Designing a minibinder against a bacterial DinB-like protein

The target is a DinB-like domain-containing protein from bacteria.

Target sequence: MSILGSKLDELNTTVAHLIDVYRALPDPDVPVYELWSAKDVLVHLTFWHESFARNLDDLVNGRKPSPLKGRLIDLNQGGVDAMAHLSLADVLGRFEAAHAIIQANIFNPTLTLIPYKKGSRDYTPEEHLDIVNAHINEHLRDVRKALKR

Starting binder sequence: MEPTTEEIFEELLLELLLHHFRGADEEELREVYAALVAEYFPDGEPPEGMSFEDVMEQVARMR

Predicted complex (target, then binder):
Amino acid sequence: MSILGSKLDELNTTVAHLIDVYRALPDPDVPVYELWSAKDVLVHLTFWHESFARNLDDLVNGRKPSPLKGRLIDLNQGGVDAMAHLSLADVLGRFEAAHAIIQANIFNPTLTLIPYKKGSRDYTPEEHLDIVNAHINEHLRDVRKALKR
Amino acid sequence: MEPTTEEIFEELLLELLLHHFRGADEEELREVYAALVAEYFPDGEPPEGMSFEDVMEQVARMR
Repeated sequence: MSILGSKLDELNTTVAHLIDVYRALPDPDVPVYELWSAKDVLVHLTFWHESFARNLDDLVNGRKPSPLKGRLIDLNQGGVDAMAHLSLADVLGRFEAAHAIIQANIFNPTLTLIPYKKGSRDYTPEEHLDIVNAHINEHLRDVRKALKR
Repeated sequence: MEPTTEEIFEELLLELLLHHFRGADEEELREVYAALVAEYFPDGEPPEGMSFEDVMEQVARMR
């Protein structure tokens, strides 16, 4: 198994855990952070997952990607606000669709460096999978803690 | 045009956050910080409120 394949397997395991937690979620409005419920956390993760998927889709189709730009605090809250009207099921569906796009494209041999956000360097597919995996795991840990209270 | 202090802070925040997600430990994060500070400030001296500890405090809040 390639290094890239191994990192995608790790991410897929993390994503499966995330989906299982959210499908069994008794109350999407349980607070996880001072300003964010469990649903807001999933929206936040979906917002960045869609950005990753979009940048990949652009690159593999020969288009110039448009990575998110602006202050991180504004992007994070703006993403949550933009999807606040969606049901939990709709947010999960969007996350799953974005993940499918990532799975379909991450092995494309034309990929070299993928942008993350305006203002950072670009990262290899392997580095991107590590970043996304760690990000989801950190939030998933905090969601699980909030559910045990 | 030279970046503002706020723009420099945002770049430090983003790079440390992304390196944290890549599994960087504190020593590695300090190295990233030092390299970026040296890039923006020729004397290697960041302004008040932009220490490694100041930026890492925001990393902990921003995810």

All the structures and binding effects described here are computer predictions, and none has been measured in a lab.

Trial 1. The starting design is our first reference, meaning the best design so far, and the first change is F21E. Phe21, on the binder's first helix, rests against the target's Ile131, Ala134, His135 and Glu138. If F21E goes ahead, the reference is predicted to remain the better binder. The variant cannot be placed on the target with confidence, so there are no new contacts to read. A likely explanation is that glutamate gives up a broad nonpolar face and brings a negative charge close to the target's Glu138.

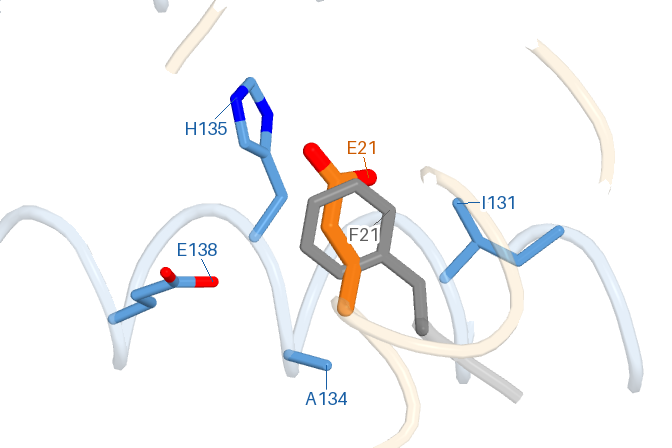
F21E beside the target's Ile131, Ala134, His135 and Glu138, with the old side chain in gray, the new one in orange and target residues in blue. These views use one predicted model apiece and draw its polar contacts as dashes; only those that persist from model to model count as bonds in the text.

Trial 2. E10G and E11R alter neighbors on the same helix. The binder's Glu10 lies against the target's Arg71 and hydrogen bonds to the backbone of Leu72, while Glu11 only grazes the target's Gly119. The predicted outcome is a large loss of binding, and no reliable bound structure emerges. Glycine removes the hydrogen-bonding side chain and tends to loosen helices, and arginine adds positive charge near a target loop that already carries Lys117 and Arg121. Either change could be responsible.

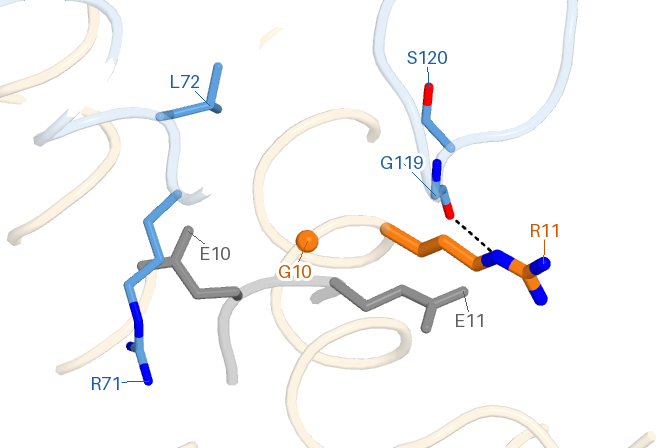
E10G and E11R with the target's Arg71, Leu72, Gly119 and Ser120.

Trial 3. E15D shortens a side chain by one carbon and keeps its charge. The binder's Glu15 touches the target's Ser120 and hydrogen bonds to both Tyr123 and the backbone of Arg121. For binding to the target, E15D is predicted to be detrimental. The variant's position on the target is uncertain, but length seems to matter here: aspartate may struggle to reach all the same partners, and it is also less at home in a helix.

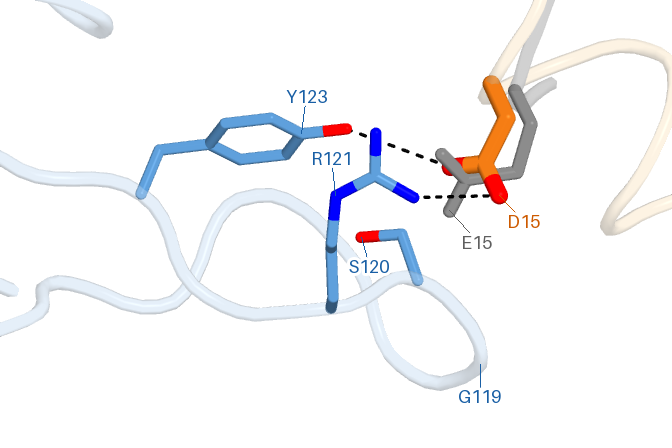
E15D with the target's Gly119, Ser120, Arg121 and Tyr123.

Trial 4. This trial pairs E11D with L18G. The binder's Glu11 has only its faint contact with the target's Gly119, whereas Leu18 nestles among the target's Tyr116, Tyr123 and Ile131. With both changes made, the reference is expected to be the better binder by a wide margin. The prediction settles on no trustworthy arrangement of the two proteins. Glycine would leave a hydrophobic site empty, which makes L18G the more natural suspect, though its effect cannot be separated from that of E11D.

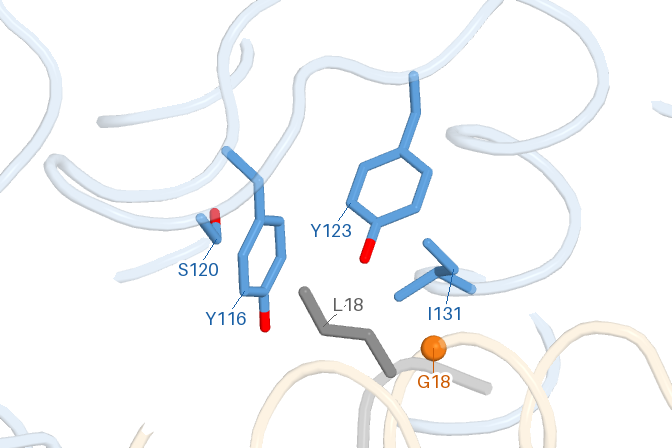
L18G with the target's Tyr116, Ser120, Tyr123 and Ile131.

Trial 5. E15W puts the largest aromatic side chain in place of the binder's Glu15, the hydrogen-bonding partner of the target's Tyr123 and Arg121 backbone. The computed outcome is a large loss of binding. Again the binder has no dependable placement. Tryptophan cannot accept hydrogen bonds as a carboxylate does, and its bulk probably fits poorly against this polar stretch of target loop.

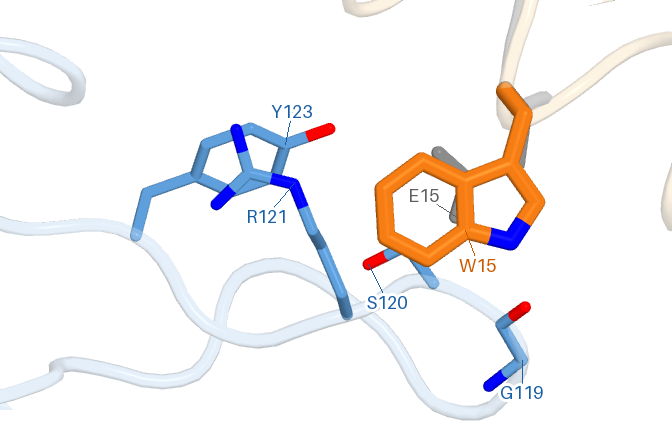
E15W, with the variant laid onto the earlier design's pose, beside the target's Gly119, Ser120, Arg121 and Tyr123.

Trial 6. E15Q and L18P come together. The binder's Glu15 contacts the target's Ser120, Arg121 and Tyr123, and Leu18 sits against Tyr116, Tyr123 and Ile131. The pair is predicted to be strongly detrimental to binding, and the modelled complex is too uncertain to interpret. Glutamine keeps the length of glutamate but drops its charge, while proline breaks a helix's backbone hydrogen bonding. Proline could plausibly account for the loss alone, so we learn little about glutamine.

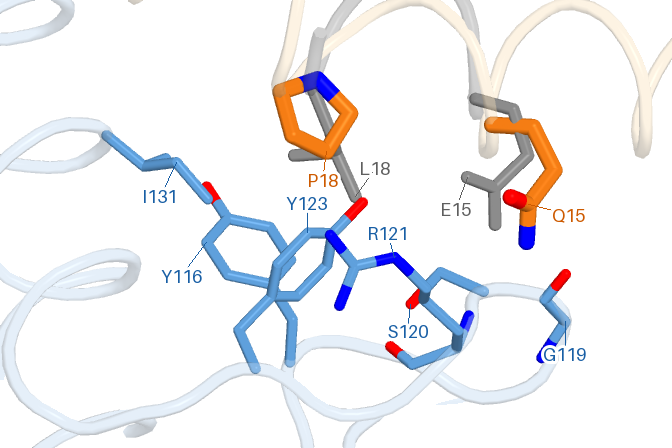
E15Q and L18P, with the variant laid onto the earlier design's pose, beside the target's Tyr116, Gly119, Ser120, Arg121, Tyr123 and Ile131.

Trial 7. L18F and F21W enlarge two side chains a helical turn apart. The binder's Leu18 meets the target's Tyr116, Tyr123 and Ile131, and Phe21 meets Ile131, Ala134, His135 and Glu138. If both go ahead, the reference is predicted to be far outperformed, so this variant becomes the new reference. Phe18 keeps leucine's partners, and Trp21 lies across Ala134, His135 and Glu138. Elsewhere, the binder's Glu15 and Arg22 gain salt bridges to the target's Arg121 and Asp130, and its Arg63 reaches the target's Trp36. The binder's Glu6 loses its salt bridge to the target's Arg71, and Leu14 and Glu15 pull away from the target's Ser120. The larger rings probably cover the target's surface more fully, but this trial cannot divide the credit between them.

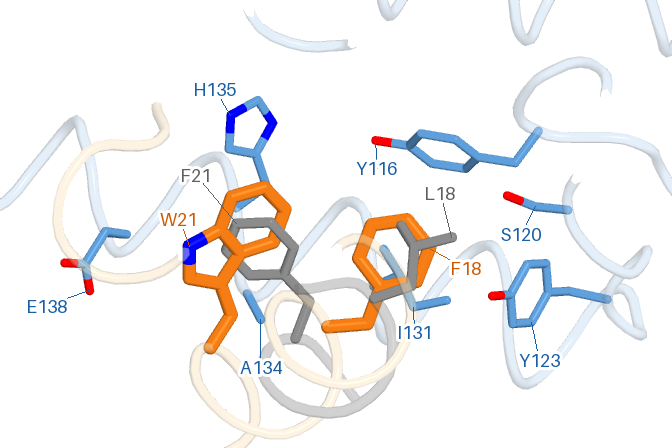
L18F and F21W with the target's Tyr116, Ser120, Tyr123, Ile131, Ala134, His135 and Glu138.

Trial 8. L13W enlarges the binder's Leu13, which leans on the target's Leu72. The predicted outcome is a steep drop in binding. Trp13 still touches Leu72, and the binder's Glu6 and Arg22 even pick up salt bridges to the target's Arg71 and Glu127, although the binder's Arg63 loses touch with the target's His139. These contacts do not explain so large a loss. One possibility is that tryptophan is too bulky to sit here without disturbing the binder's fit.

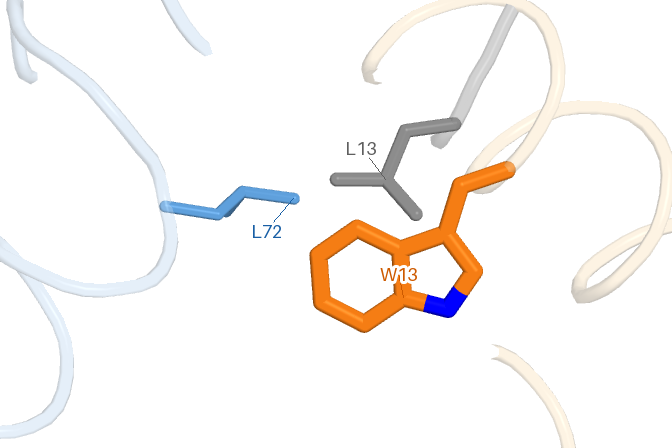
L13W beside the target's Leu72.

Trial 9. The changes are E6D and F18P. The binder's Glu6 rests against the target's Arg71, and Phe18 fills the site formed by Tyr116, Tyr123 and Ile131. In the prediction, the combination is highly detrimental to binding. Asp6 makes no lasting contact with the target, and Pro18 holds on to Ile131 but loses both tyrosines. The binder's Leu14 regains the target's Ser120. Losing a ring and straining the helix seems the likelier cause, though the two changes are not separated here.

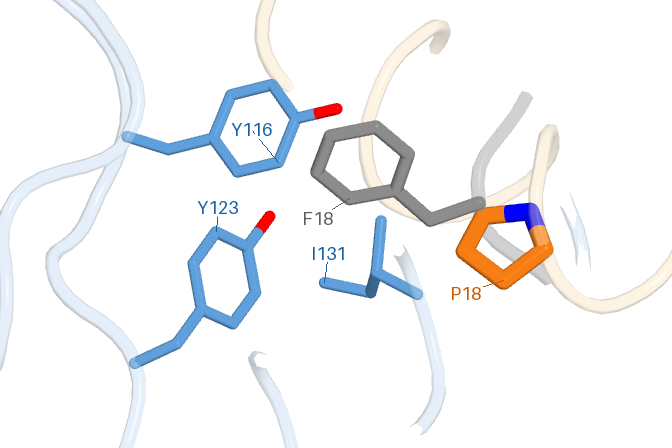
F18P with the target's Tyr116, Tyr123 and Ile131.

Trial 10. R22Q swaps a positive side chain for a neutral, polar one. In the reference, the binder's Arg22 forms a salt bridge with the target's Asp130. With R22Q in place, the variant is expected to outperform the reference, and the change is carried forward. Gln22 still lies against Asp130, now without the charge pairing, so the contacts alone do not account for the gain. Exposed salt bridges often contribute little, and glutamine may relieve repulsion from the target's Arg121, which was close to Arg22 in the starting design.

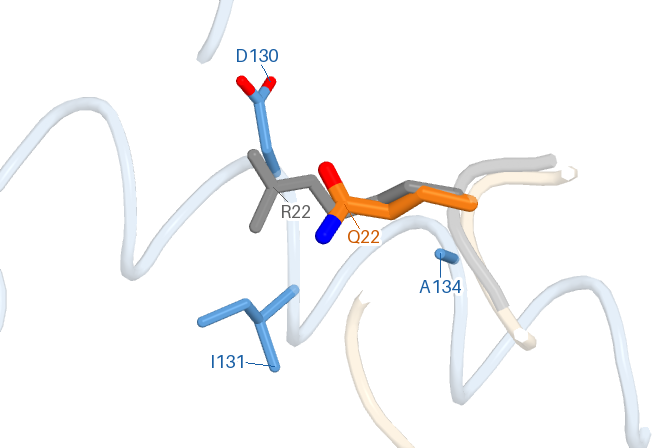
R22Q with the target's Asp130, Ile131 and Ala134.

Trial 11. E11A trims the binder's Glu11, which in the current reference touches the target's Ser120 and hydrogen bonds to it. The modelled outcome is a gain in binding, and the variant becomes the reference. Ala11 merely brushes Gly119 and Ser120, so that hydrogen bond appears to be dispensable. Alanine favors a helix, and its small size may let the target loop settle more comfortably alongside. The arginine and aspartate tried here earlier came with other changes, so they offer no clean comparison.

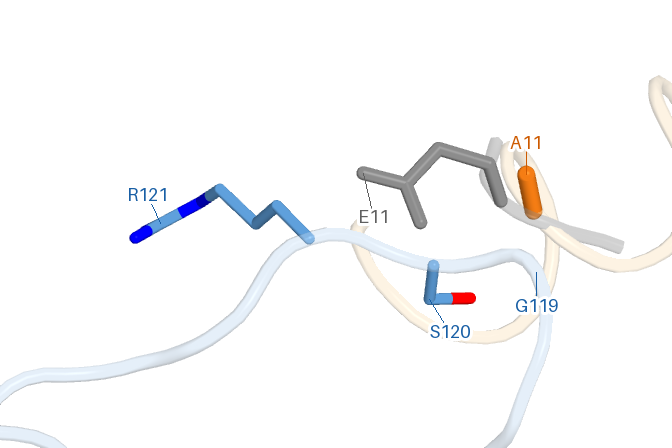
E11A with the target's Gly119, Ser120 and Arg121.

Trial 12. F18L restores the starting residue at a position where the binder's Phe18 contacts the target's Tyr116, Tyr123 and Ile131. For binding to the target, F18L is predicted to be severely detrimental. Leu18 touches the same residues, but the surroundings shift. The binder's Gln22 leaves the target's Asp130, and Arg63 trades the target's Trp36 and His139 for a salt bridge to Glu138, while the binder's Leu13 and Leu14 gain contacts with the target's Leu72 and Tyr116. A flat ring probably suits the tyrosines better than a branched chain does, which also suggests that L18F contributed to the gain in trial 7.

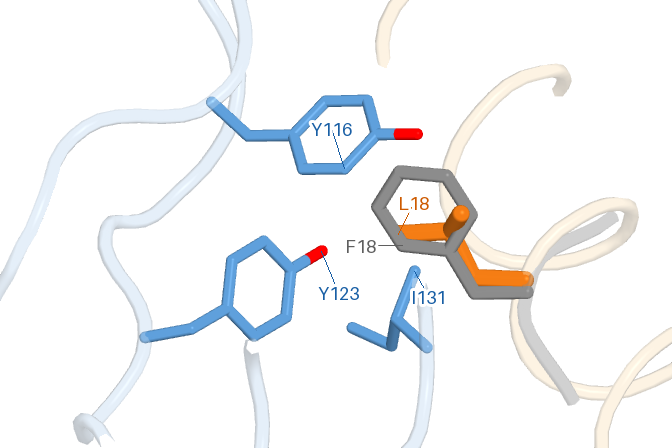
F18L with the target's Tyr116, Tyr123 and Ile131.

Trial 13. F18Y adds a hydroxyl to the tip of the binder's Phe18, the ring seated among the target's Tyr116, Tyr123 and Ile131. If F18Y goes ahead, the reference is predicted to be much the better binder. Tyr18 keeps Ile131 but loses both target tyrosines. The binder's Glu10, Leu13 and Leu14 gain contacts with the target's Lys117, Leu72 and Tyr116, respectively, and its Arg63 slips off the target's Trp36. Being aromatic is apparently not enough, and the extra length may force the ring out of its seat.

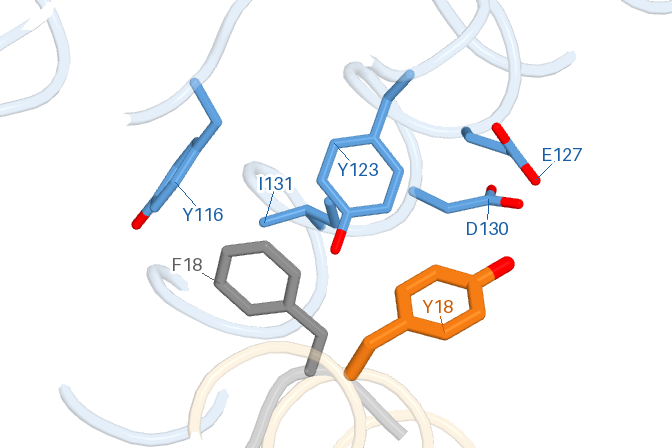
F18Y with the target's Tyr116, Tyr123, Glu127, Asp130 and Ile131.

Trial 14. F18H puts a smaller, more polar ring where the binder's Phe18 meets the target's Tyr116, Tyr123 and Ile131. The predicted outcome is a gain in binding, and His18 joins the reference. It keeps all of phenylalanine's partners and adds a hydrogen bond to Tyr123, while the binder's Leu14 now touches the target's Tyr116. The site seems to favor a compact, flat ring. Histidine carries its polar atoms within that ring, so it can offer a hydrogen bond without tyrosine's added length.

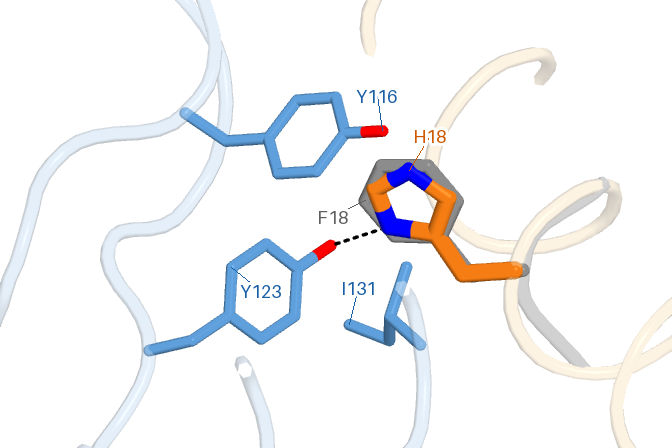
F18H with the target's Tyr116, Tyr123 and Ile131.

Trial 15. E6P is combined with E15D. The binder's Glu6 touches the target's Arg71, while Glu15 forms a salt bridge with Arg121 and both rests on and hydrogen bonds to Tyr123. Together, the changes are expected to be detrimental to binding. Pro6 has no stable contact with the target. Asp15 keeps the hydrogen bond to Tyr123 and still touches Arg121, but its salt bridge is gone, as is one between the binder's Glu10 and the target's Lys117. This agrees with trial 3 in suggesting that aspartate is too short, although proline may share the blame.

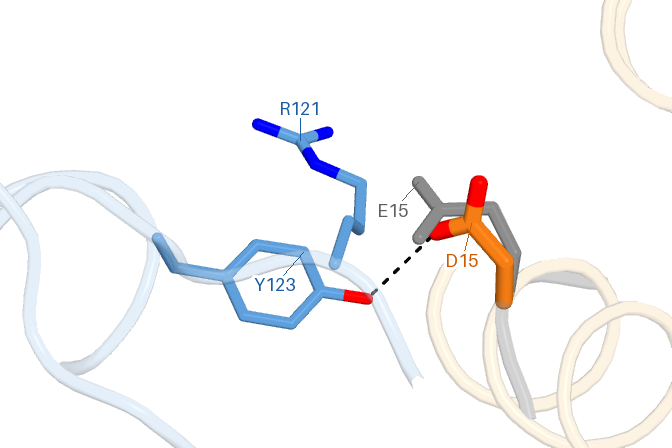
E15D with the target's Arg121 and Tyr123.

Trial 16. E10F replaces an acid with a hydrophobic ring. The binder's Glu10 lies along the target's Arg71, hydrogen bonds to the backbone of Leu72 and forms a salt bridge with Lys117. If the change is made, the reference is predicted to bind far better than the variant, for which no convincing bound structure is found. Phenylalanine can supply neither the hydrogen bond nor the charge. The same is true of the glycine in trial 2, so the carboxylate is probably what matters.

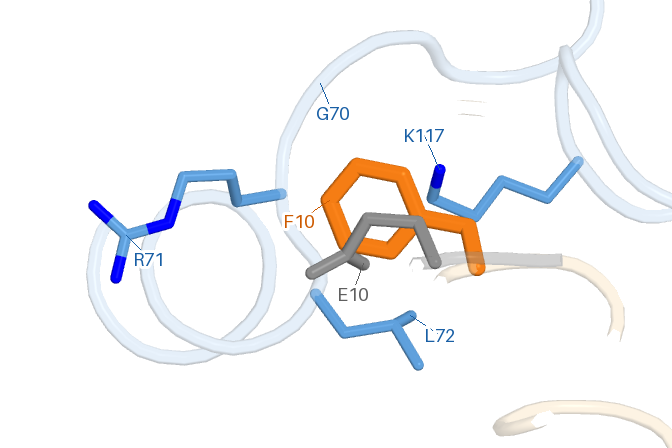
E10F with the target's Gly70, Arg71, Leu72 and Lys117.

Trial 17. E6D, this time on its own, shortens the binder's Glu6, which rests against the target's Arg71. The computed outcome is no real change in binding, and the reference stays. Asp6 has no persistent contact with the target, so the touch on Arg71 seems to be worth little. That also points to F18P as the main source of the loss in trial 9.

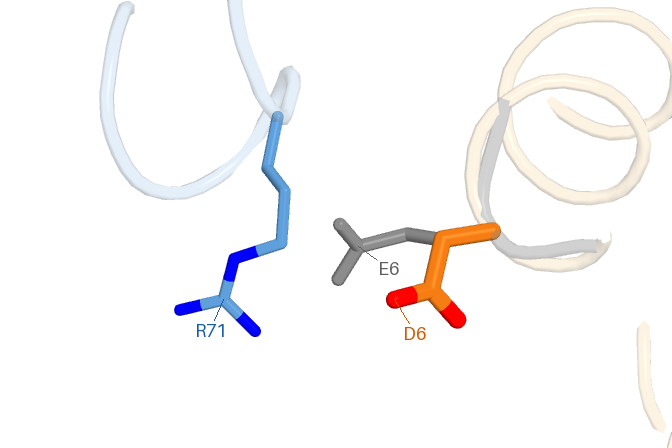
E6D beside the target's Arg71.

The best design overall is the one from trial 14, which differs from the start by E11A, L18H, F21W and R22Q. It is predicted to bind far better than the starting design, and its interface is modelled with confidence.

Final binder sequence: MEPTTEEIFEALLLELLHHHWQGADEEELREVYAALVAEYFPDGEPPEGMSFEDVMEQVARMR

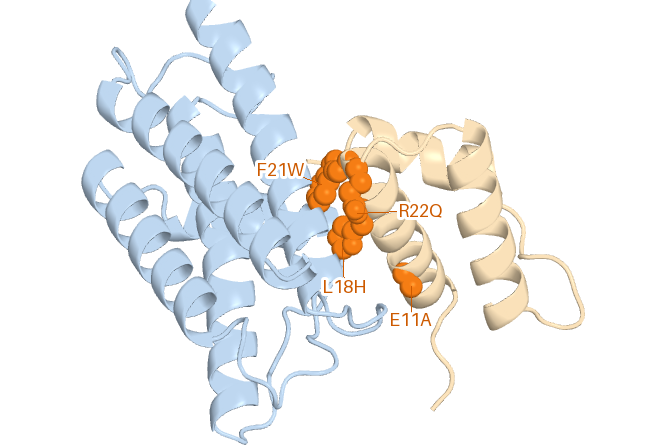
The whole final complex, with the target in pale blue, the binder in pale orange and the side chains that differ from the start as orange spheres.

For this target, the predictions favor a binder helix with rings at positions 18 and 21. Position 18 does best with a compact ring among the target's Tyr116, Tyr123 and Ile131, with histidine ahead of phenylalanine, and leucine and tyrosine well behind. Position 21 suits a broad aromatic over the target's Ile131, Ala134, His135 and Glu138, although tryptophan was never tested alone. Full-length glutamates are favored at position 10, for the target's Lys117 and Leu72 backbone, and at position 15, for its Arg121 and Tyr123.

Around these anchors, the predictions prefer alanine to glutamate at position 11 and glutamine to arginine at 22, while position 6 tolerates a shorter acid. The binder's Leu14 touches the target's Leu72, Tyr116 and Lys117, its Met62 meets Leu72 and Ile73, and its Arg63 reaches Tyr33, Trp36, His44, His135 and His139, but these binder positions were never varied. The predictions argue against an acid at 21, tryptophan at 13, a bulky aromatic at 10 or 15, and aspartate at 15. Every variant with glycine or proline in this helix also has weaker predicted binding, though each carried a second change.